A minibinder for an S23 ribosomal protein: mutations to think through

The surface to be covered belongs to an S23 ribosomal protein from an unclassified member of the Bacillota. It is mostly helical, with a short loop near the start of the chain, and the binder is a minibinder of 63 residues. Every structure and every outcome below is computed, not measured, so all statements about binding are predictions.

The target sequence is: MNEFLIVKNMKQFIMSLDNIIINYPRKEHVIKDRLFNDSLDILYLIYEANYSKNKRNIQVKILSKISMLDFYLERSLKNKYISEKECLKKSNQLLTITKMVHGWIKSDKSKL

The starting binder sequence is: MDDAEQIAARYFPRLLAFVERLLREPGSDDSEEALRLYREVADFRRAVEAGDGEPYYRREDDD

The two are predicted to dock like this:
Amino acid sequence: MNEFLIVKNMKQFIMSLDNIIINYPRKEHVIKDRLFNDSLDILYLIYEANYSKNKRNIQVKILSKISMLDFYLERSLKNKYISEKECLKKSNQLLTITKMVHGWIKSDKSKL
Amino acid sequence: MDDAEQIAARYFPRLLAFVERLLREPGSDDSEEALRLYREVADFRRAVEAGDGEPYYRREDDD
């Protein structure tokens, strides 16, 4: 089954998190859990929106959660848990997903 | 004004500030990637301001 392109990109982001969260200190388990679980939540919301007739509220929630991931990445960079190269790669992945969600919203002709 | 456009516009200033900082640092190994990301953010900002979302949404497009 061909995957929805937003799903494909979100799965790639989630899988690439394994490579960077291994370097977080054990006492930073809260930021690790939030980064990983919020990413899984976004994937779930993408599926939920895809099956919904009225998907606008879900799509906006996806954008809000992406903004939170961006904040977690920025904090991780400031604390030196991730490199600038890793942060740049993750930021590019989130931008790609943000672009796709924005286009998904604009393609919806049933604006309320 | 579209609520989704308002949320997307809020995302741009933080991403732009990050990329601009990377481009100002001498000897950055990631300058090519940072420049590419800067261009993509700028292009996306123009699309959002114009209300144009169609170039970024492709259900079946893998390229």
């Amino acid at each position: 089954m061909n995957e929805f392109l937003i799903v494909k990109n979100m799965k790639q982001f989630i899988m690439s998190l394994d490579n960077i969260i291994i370097n977080y200190p054990r006492k930073e388990h809260v930021i690790k859990d939030r980064l990983f679980n919020d990413s899984l939540d976004i994937l779930y919301l993408i599926y939920e929106a895809n099956y919904s007739k009225n998907k606008r509220n879900i799509q906006v929630k996806i954008l809000s959660k992406i903004s939170m991931l961006d904040f977690y990445l920025e904090r991780s960079l400031k604390n030196k848990y991730i490199s600038e190269k890793e942060c740049l790669k993750k930021s590019n992945q989130l931008l790609t997903i943000t672009k796709m969600v924005h286009g998904w919203i604009k393609s919806d002709k049933s604006k309320l | 004004m579209d609520d989704a456009e308002q949320i997307a516009a809020r995302y741009f200033p933080r991403l732009l500030a990050f990329v601009e900082r990377l481009l100002r640092e001498p000897g950055s190994d990631d300058s090519e990637e940072a420049l590419r990301l800067y261009r993509e953010v700028a292009d996306f900002r123009r699309a959002v301001e114009a209300g144009d979302g169609e170039p970024y949404y492709r259900r079946e497009d893998d390229d």

On the target, greasy side chains such as Val60, Leu63, Leu88 and Leu95 share the surface with acids (Asp70, Glu74, Glu84) and bases (Arg56, Lys85, Lys99, Lys106, Lys109). His102 and Trp104 add aromatic rings. The starting binder has no reliable predicted placement here. Each mutant is built on the running best, meaning the best design so far, and is compared with it. Try to answer each question before reading on.

What happens to binding if we go with G53T, in a binder loop? It improves, by a large predicted margin, and the mutation is kept. Gly53 has no dependable modelled position to compare with. Thr53 rests against the target's His102, and its side chain hydrogen-bonds to that residue's backbone. A likely reason is that glycine has no side chain to offer, while threonine brings a hydroxyl and a methyl group.

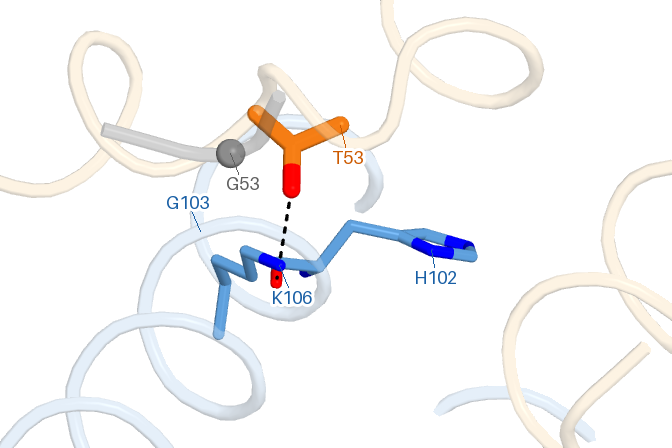
G53T in close-up, with the old side chain gray, the new one orange, and the target's His102, Gly103 and Lys106 blue. These views use one predicted model apiece and draw its polar contacts as dashes; only those that persist from model to model count as bonds in the text.

Where does the F44W variant, changed on the binder's second helix, land relative to the running best? Below it, in the prediction, so Phe44 stays. Phe44 packs against the target's Leu95, Thr98, Lys99 and His102; Trp44 keeps only Lys99 and His102. Nearby, Thr53 loses its hydrogen bond to the backbone of His102. Perhaps the larger ring system simply fits this spot less well.

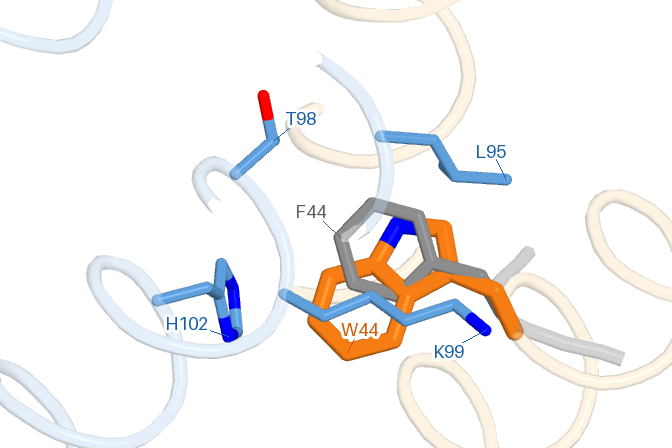
F44W in close-up, with the target's Leu95, Thr98, Lys99 and His102.

Rate V41A, also on the second helix, as positive, negative, or null for affinity. Null, most likely, and the running best stands. Val41 packs on the target's Leu95, and the smaller Ala41 only grazes it. Binder residue Leu15 picks up contact with Leu95, while Arg14 loses a salt bridge with Glu74. The valine's contact seems to contribute little by itself.

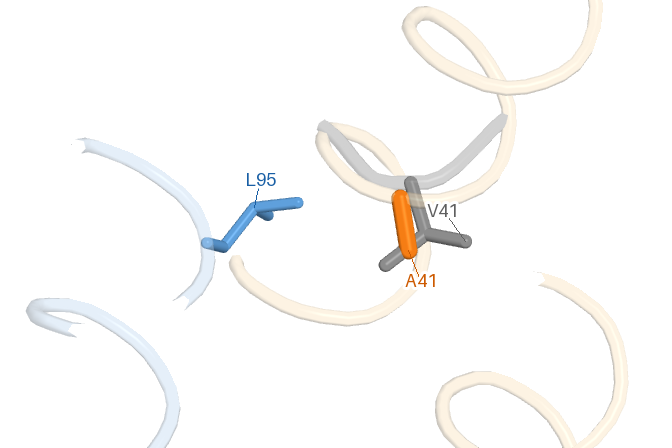
V41A in close-up, with the target's Leu95.

After D30E, in the loop between the binder's helices, how well does this binder bind? Probably about as well as before, so Asp30 remains. It packs on the target's Lys85 and Leu88, and the longer Glu30 reaches Glu84 too. Both residues are acids, so the added contact may be offset by repulsion from Glu84.

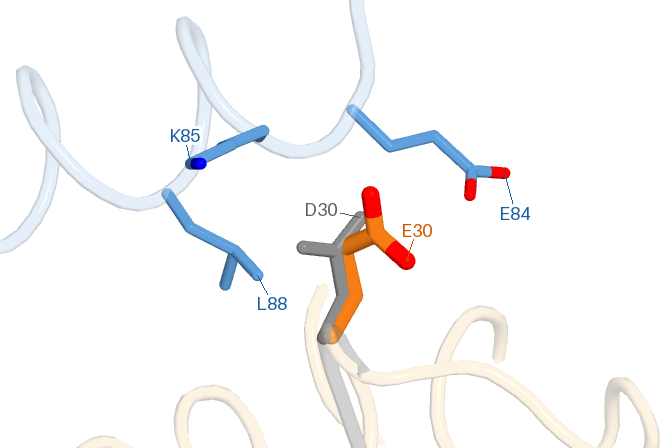
D30E in close-up, with the target's Glu84, Lys85 and Leu88.

What is the expected affinity change for the variant carrying L22I on the first helix and E33Q on the second? An increase, and both mutations are kept. The direct contacts hardly explain it: residue 22 packs on the target's Glu84 and Leu88 before and after, and residue 33 on Leu88 before and after. Elsewhere, the backbone of Arg59 gains a hydrogen bond with the backbone of Leu5, while Arg14 loses its salt bridge with Glu74. The pair was tested together, so neither mutation can claim the gain.

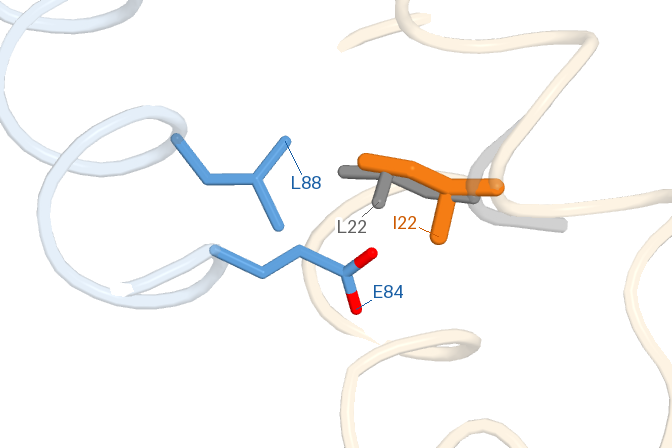
L22I in close-up, with the target's Glu84 and Leu88.

What happens to binding with D2N, near the very start of the binder? It is predicted to get weaker, and Asp2 stays. Asp2 forms salt bridges with the target's Arg56 and Lys109; Asn2 has no steady contact with the target. Asparagine is similar in size but carries no charge, which probably matters between two bases. Two contacts at the binder's other end also go: Arg59 with Leu5, and Asp61 with Lys8.

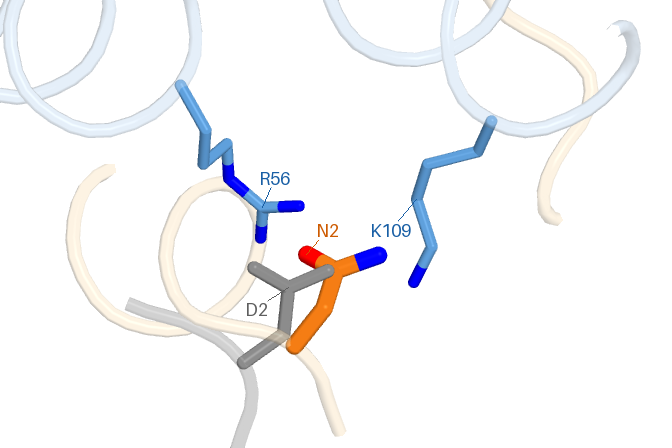
D2N in close-up, with the target's Arg56 and Lys109.

Where does E54K, in the loop next to Thr53, land relative to the running best? Roughly on par, by prediction, so Glu54 is retained. Glu54 packs on the target's Lys106 and Ser107 and hydrogen-bonds to Ser110. Lys54 keeps Ser107 and Ser110 but gives up Lys106, as might be expected when two positive charges meet. Binder residue Glu5 now forms a salt bridge with Lys106, which may make up for some of the loss.

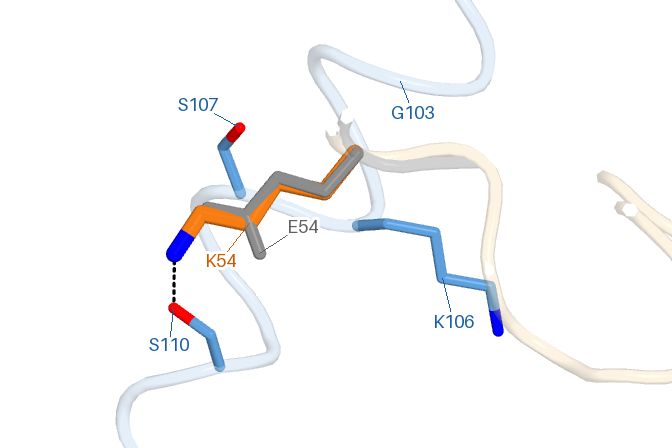
E54K in close-up, with the target's Gly103, Lys106, Ser107 and Ser110.

Rate F44Q, back on the second helix, as positive, negative, or null for affinity. Negative, most likely, and strongly so; Phe44 stays. The whole binder is modelled in a different pose. There Gln44 hydrogen-bonds to the side chains of the target's Asn92 and Thr96 and to the backbone of Asn92, and packs on Leu95. The Phe44 contacts with Thr98, Lys99 and His102 are gone. New hydrogen bonds apparently don't replace a greasy ring here.

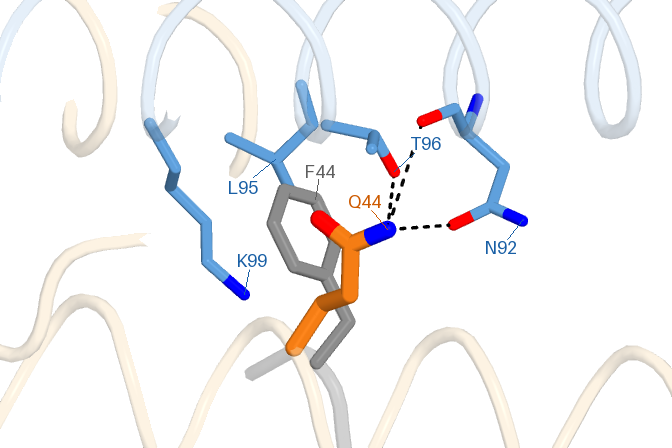
F44Q in close-up, the old binder laid onto the new pose, with the target's Asn92, Leu95, Thr96 and Lys99.

After A4G on the first helix and Y56E in the loop near the binder's end, how well does this binder bind? Probably much less well than before, and neither mutation is kept. Ala4 lightly touches the target's Arg56, Leu63, His102 and Ile105, and Tyr56 packs on Lys99. The mutant has no reliable placement, so its contacts can't be read. Glycine tends to loosen helices and glutamate lacks tyrosine's ring, but the test can't say which change does the harm.

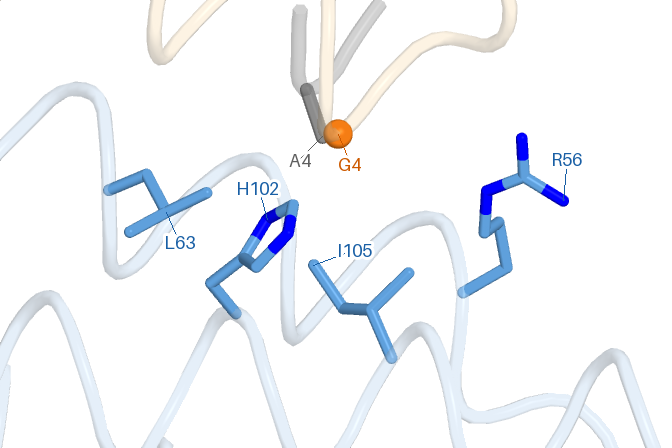
A4G in close-up, with the target's Arg56, Leu63, His102 and Ile105.

What is the expected affinity change for the V41F and Y56W variant? A large decrease, so both are dropped. Oddly, both new side chains make good contact: Phe41 packs on the target's Leu95, and Trp56 on Lys99 and His102. The losses are at the binder's start, where Asp2 loses Lys109, and Asp3 and Ile7 lose Val60. The added bulk may shift the binder, though the pair can't be separated.

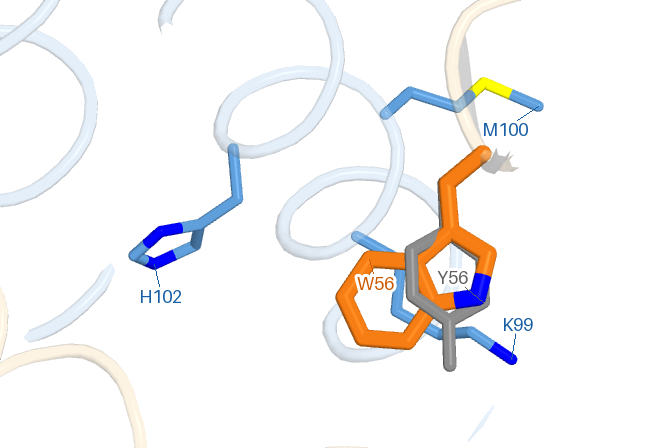
Y56W in close-up, with the target's Lys99, Met100 and His102.

What happens to binding if we go with E40F, on the second helix? It gets much weaker, in the prediction, and Glu40 stays. Glu40 only brushes the target's Asn92, Leu95 and Lys99, and the mutant has no trustworthy pose. Phenylalanine removes a negative charge close to Lys99 and adds bulk, and either could be at fault.

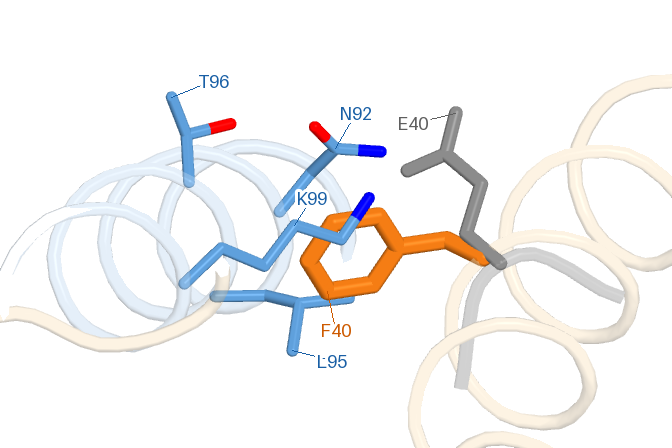
E40F in close-up, the variant laid onto the earlier design's pose, with the target's Asn92, Leu95, Thr96 and Lys99.

Where does the variant with D3Y on the first helix and Y57I in the final loop land relative to the running best? Far below it, by prediction, and both are discarded. Asp3 packs on the target's Val60. Tyr57 packs on Phe4, Ile6, Gly103, Trp104 and Ser107. The mutant can't be placed with confidence. Isoleucine has no aromatic ring to fill Tyr57's broad site, which may count, but D3Y could be responsible too.

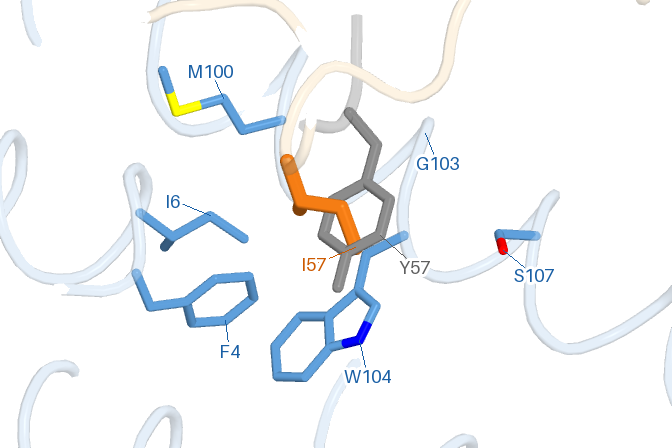
Y57I in close-up, with the target's Phe4, Ile6, Met100, Gly103, Trp104 and Ser107.

Rate A4L plus Y11L, both on the first helix, as positive, negative, or null for affinity. Negative, most likely, so the running best is unchanged. Leu4 packs more firmly than Ala4 on the target's His102 and Ile105. Tyr11 packs on Ser67 and Asp70, whereas Leu11 touches Asp70 and Thr98. Contacts are also lost elsewhere, including Asp3 with Val60. Leucine can't offer a hydroxyl to this polar spot, a possible reason, but the two mutations are not separated.

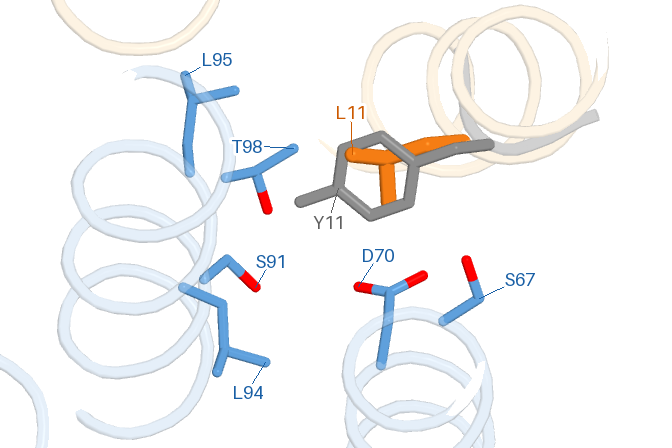
Y11L in close-up, with the target's Ser67, Asp70, Ser91, Leu94, Leu95 and Thr98.

After D3E on the first helix and D30N in the loop between helices, how well does this binder bind? Probably better than before, and both mutations are carried forward. Residue 3 packs on the target's Val60 either way. Asp30 sits close to Glu84, a like charge; Asn30 hydrogen-bonds to Glu84 and still packs on Glu84, Lys85 and Leu88. Relief of that repulsion is a plausible cause, though D3E may contribute.

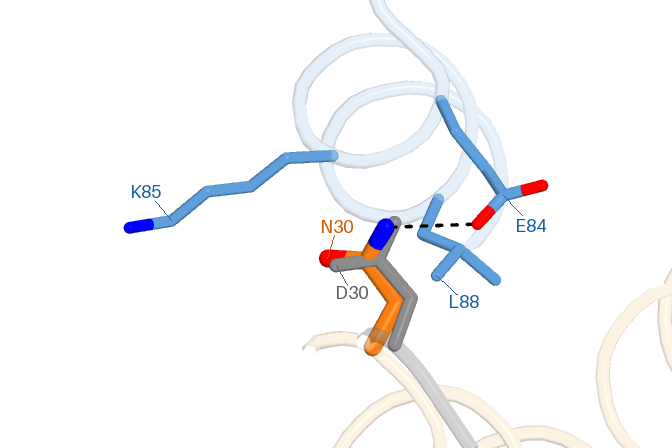
D30N in close-up, with the target's Glu84, Lys85 and Leu88.

What is the expected affinity change for E40V with F44Q, both on the second helix? A large decrease, so neither is kept. In the running best, Glu40 forms a salt bridge with the target's Lys99, and Phe44 packs on Leu95, Thr98, Lys99 and His102. The mutant has no dependable pose. Valine can't pair with a lysine, but F44Q alone already did badly, so E40V's share is unknown.

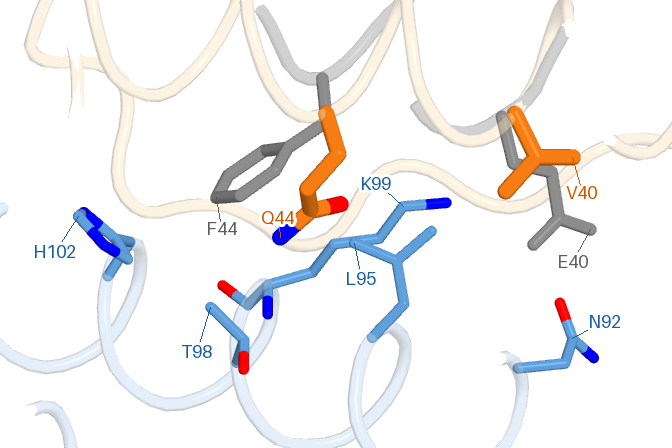
F44Q and E40V in close-up, the variant laid onto the earlier design's pose, with the target's Leu95, Thr98, Lys99, His102 and Asn92.

What happens to binding if we go with F12L, on the first helix? It improves, according to the prediction, and the mutation is kept. Phe12 has no steady contact with the target, and Leu12 merely grazes Leu95. Elsewhere, Arg14 gains a hydrogen bond to Ser67 and the backbone of Gly51 gains one to Lys106, while Phe44 loses Leu95. These contacts don't clearly explain the gain.

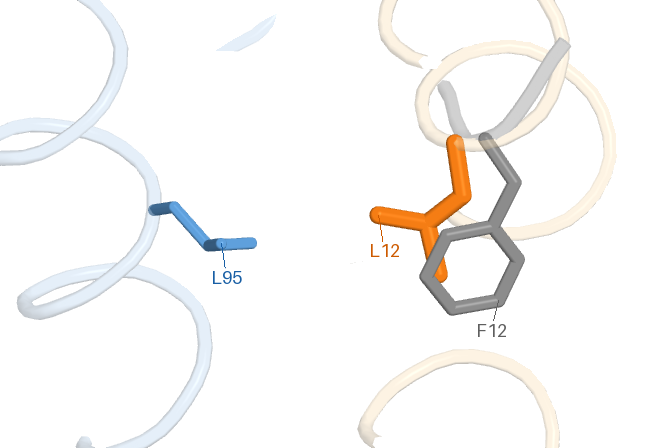
F12L in close-up, with the target's Leu95.

That mutant is the overall best. It differs from the start by D3E, F12L, L22I, D30N, E33Q and G53T, and is predicted to bind far better.

The final binder sequence is: MDEAEQIAARYLPRLLAFVERILREPGSDNSEQALRLYREVADFRRAVEAGDTEPYYRREDDD

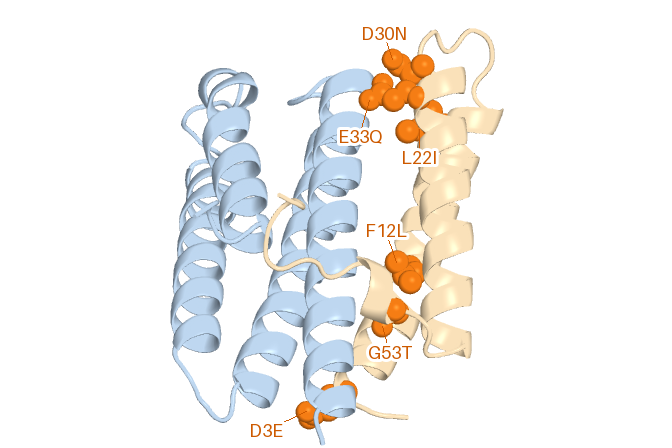
The whole final complex, target pale blue and binder pale orange, with the side chains that differ from the start as orange spheres.

What does this target want from a binder? The predictions favor phenylalanine at position 44, against Thr98, Lys99 and His102; tryptophan does worse and glutamine much worse. They favor acids facing the bases: Asp2 for Arg56 and Lys109, and Glu40 for Lys99. Near Glu84 they lean toward a neutral, polar Asn30, since a longer acid there brings no gain. Thr53 suits His102 better than glycine does.

Tyr56 and Tyr57 probably deserve their aromatic rings, and Tyr11 its place by Ser67 and Asp70, but these were only changed alongside other residues. Positions 41 and 54 look forgiving, at least toward alanine and lysine respectively. The things to avoid are losing the charge at position 2, replacing Glu40 with a bulky greasy residue, and trading Phe44 for a polar side chain. More contact is no guarantee either: V41F with Y56W gains contacts at both mutated positions and is still predicted to bind far less well.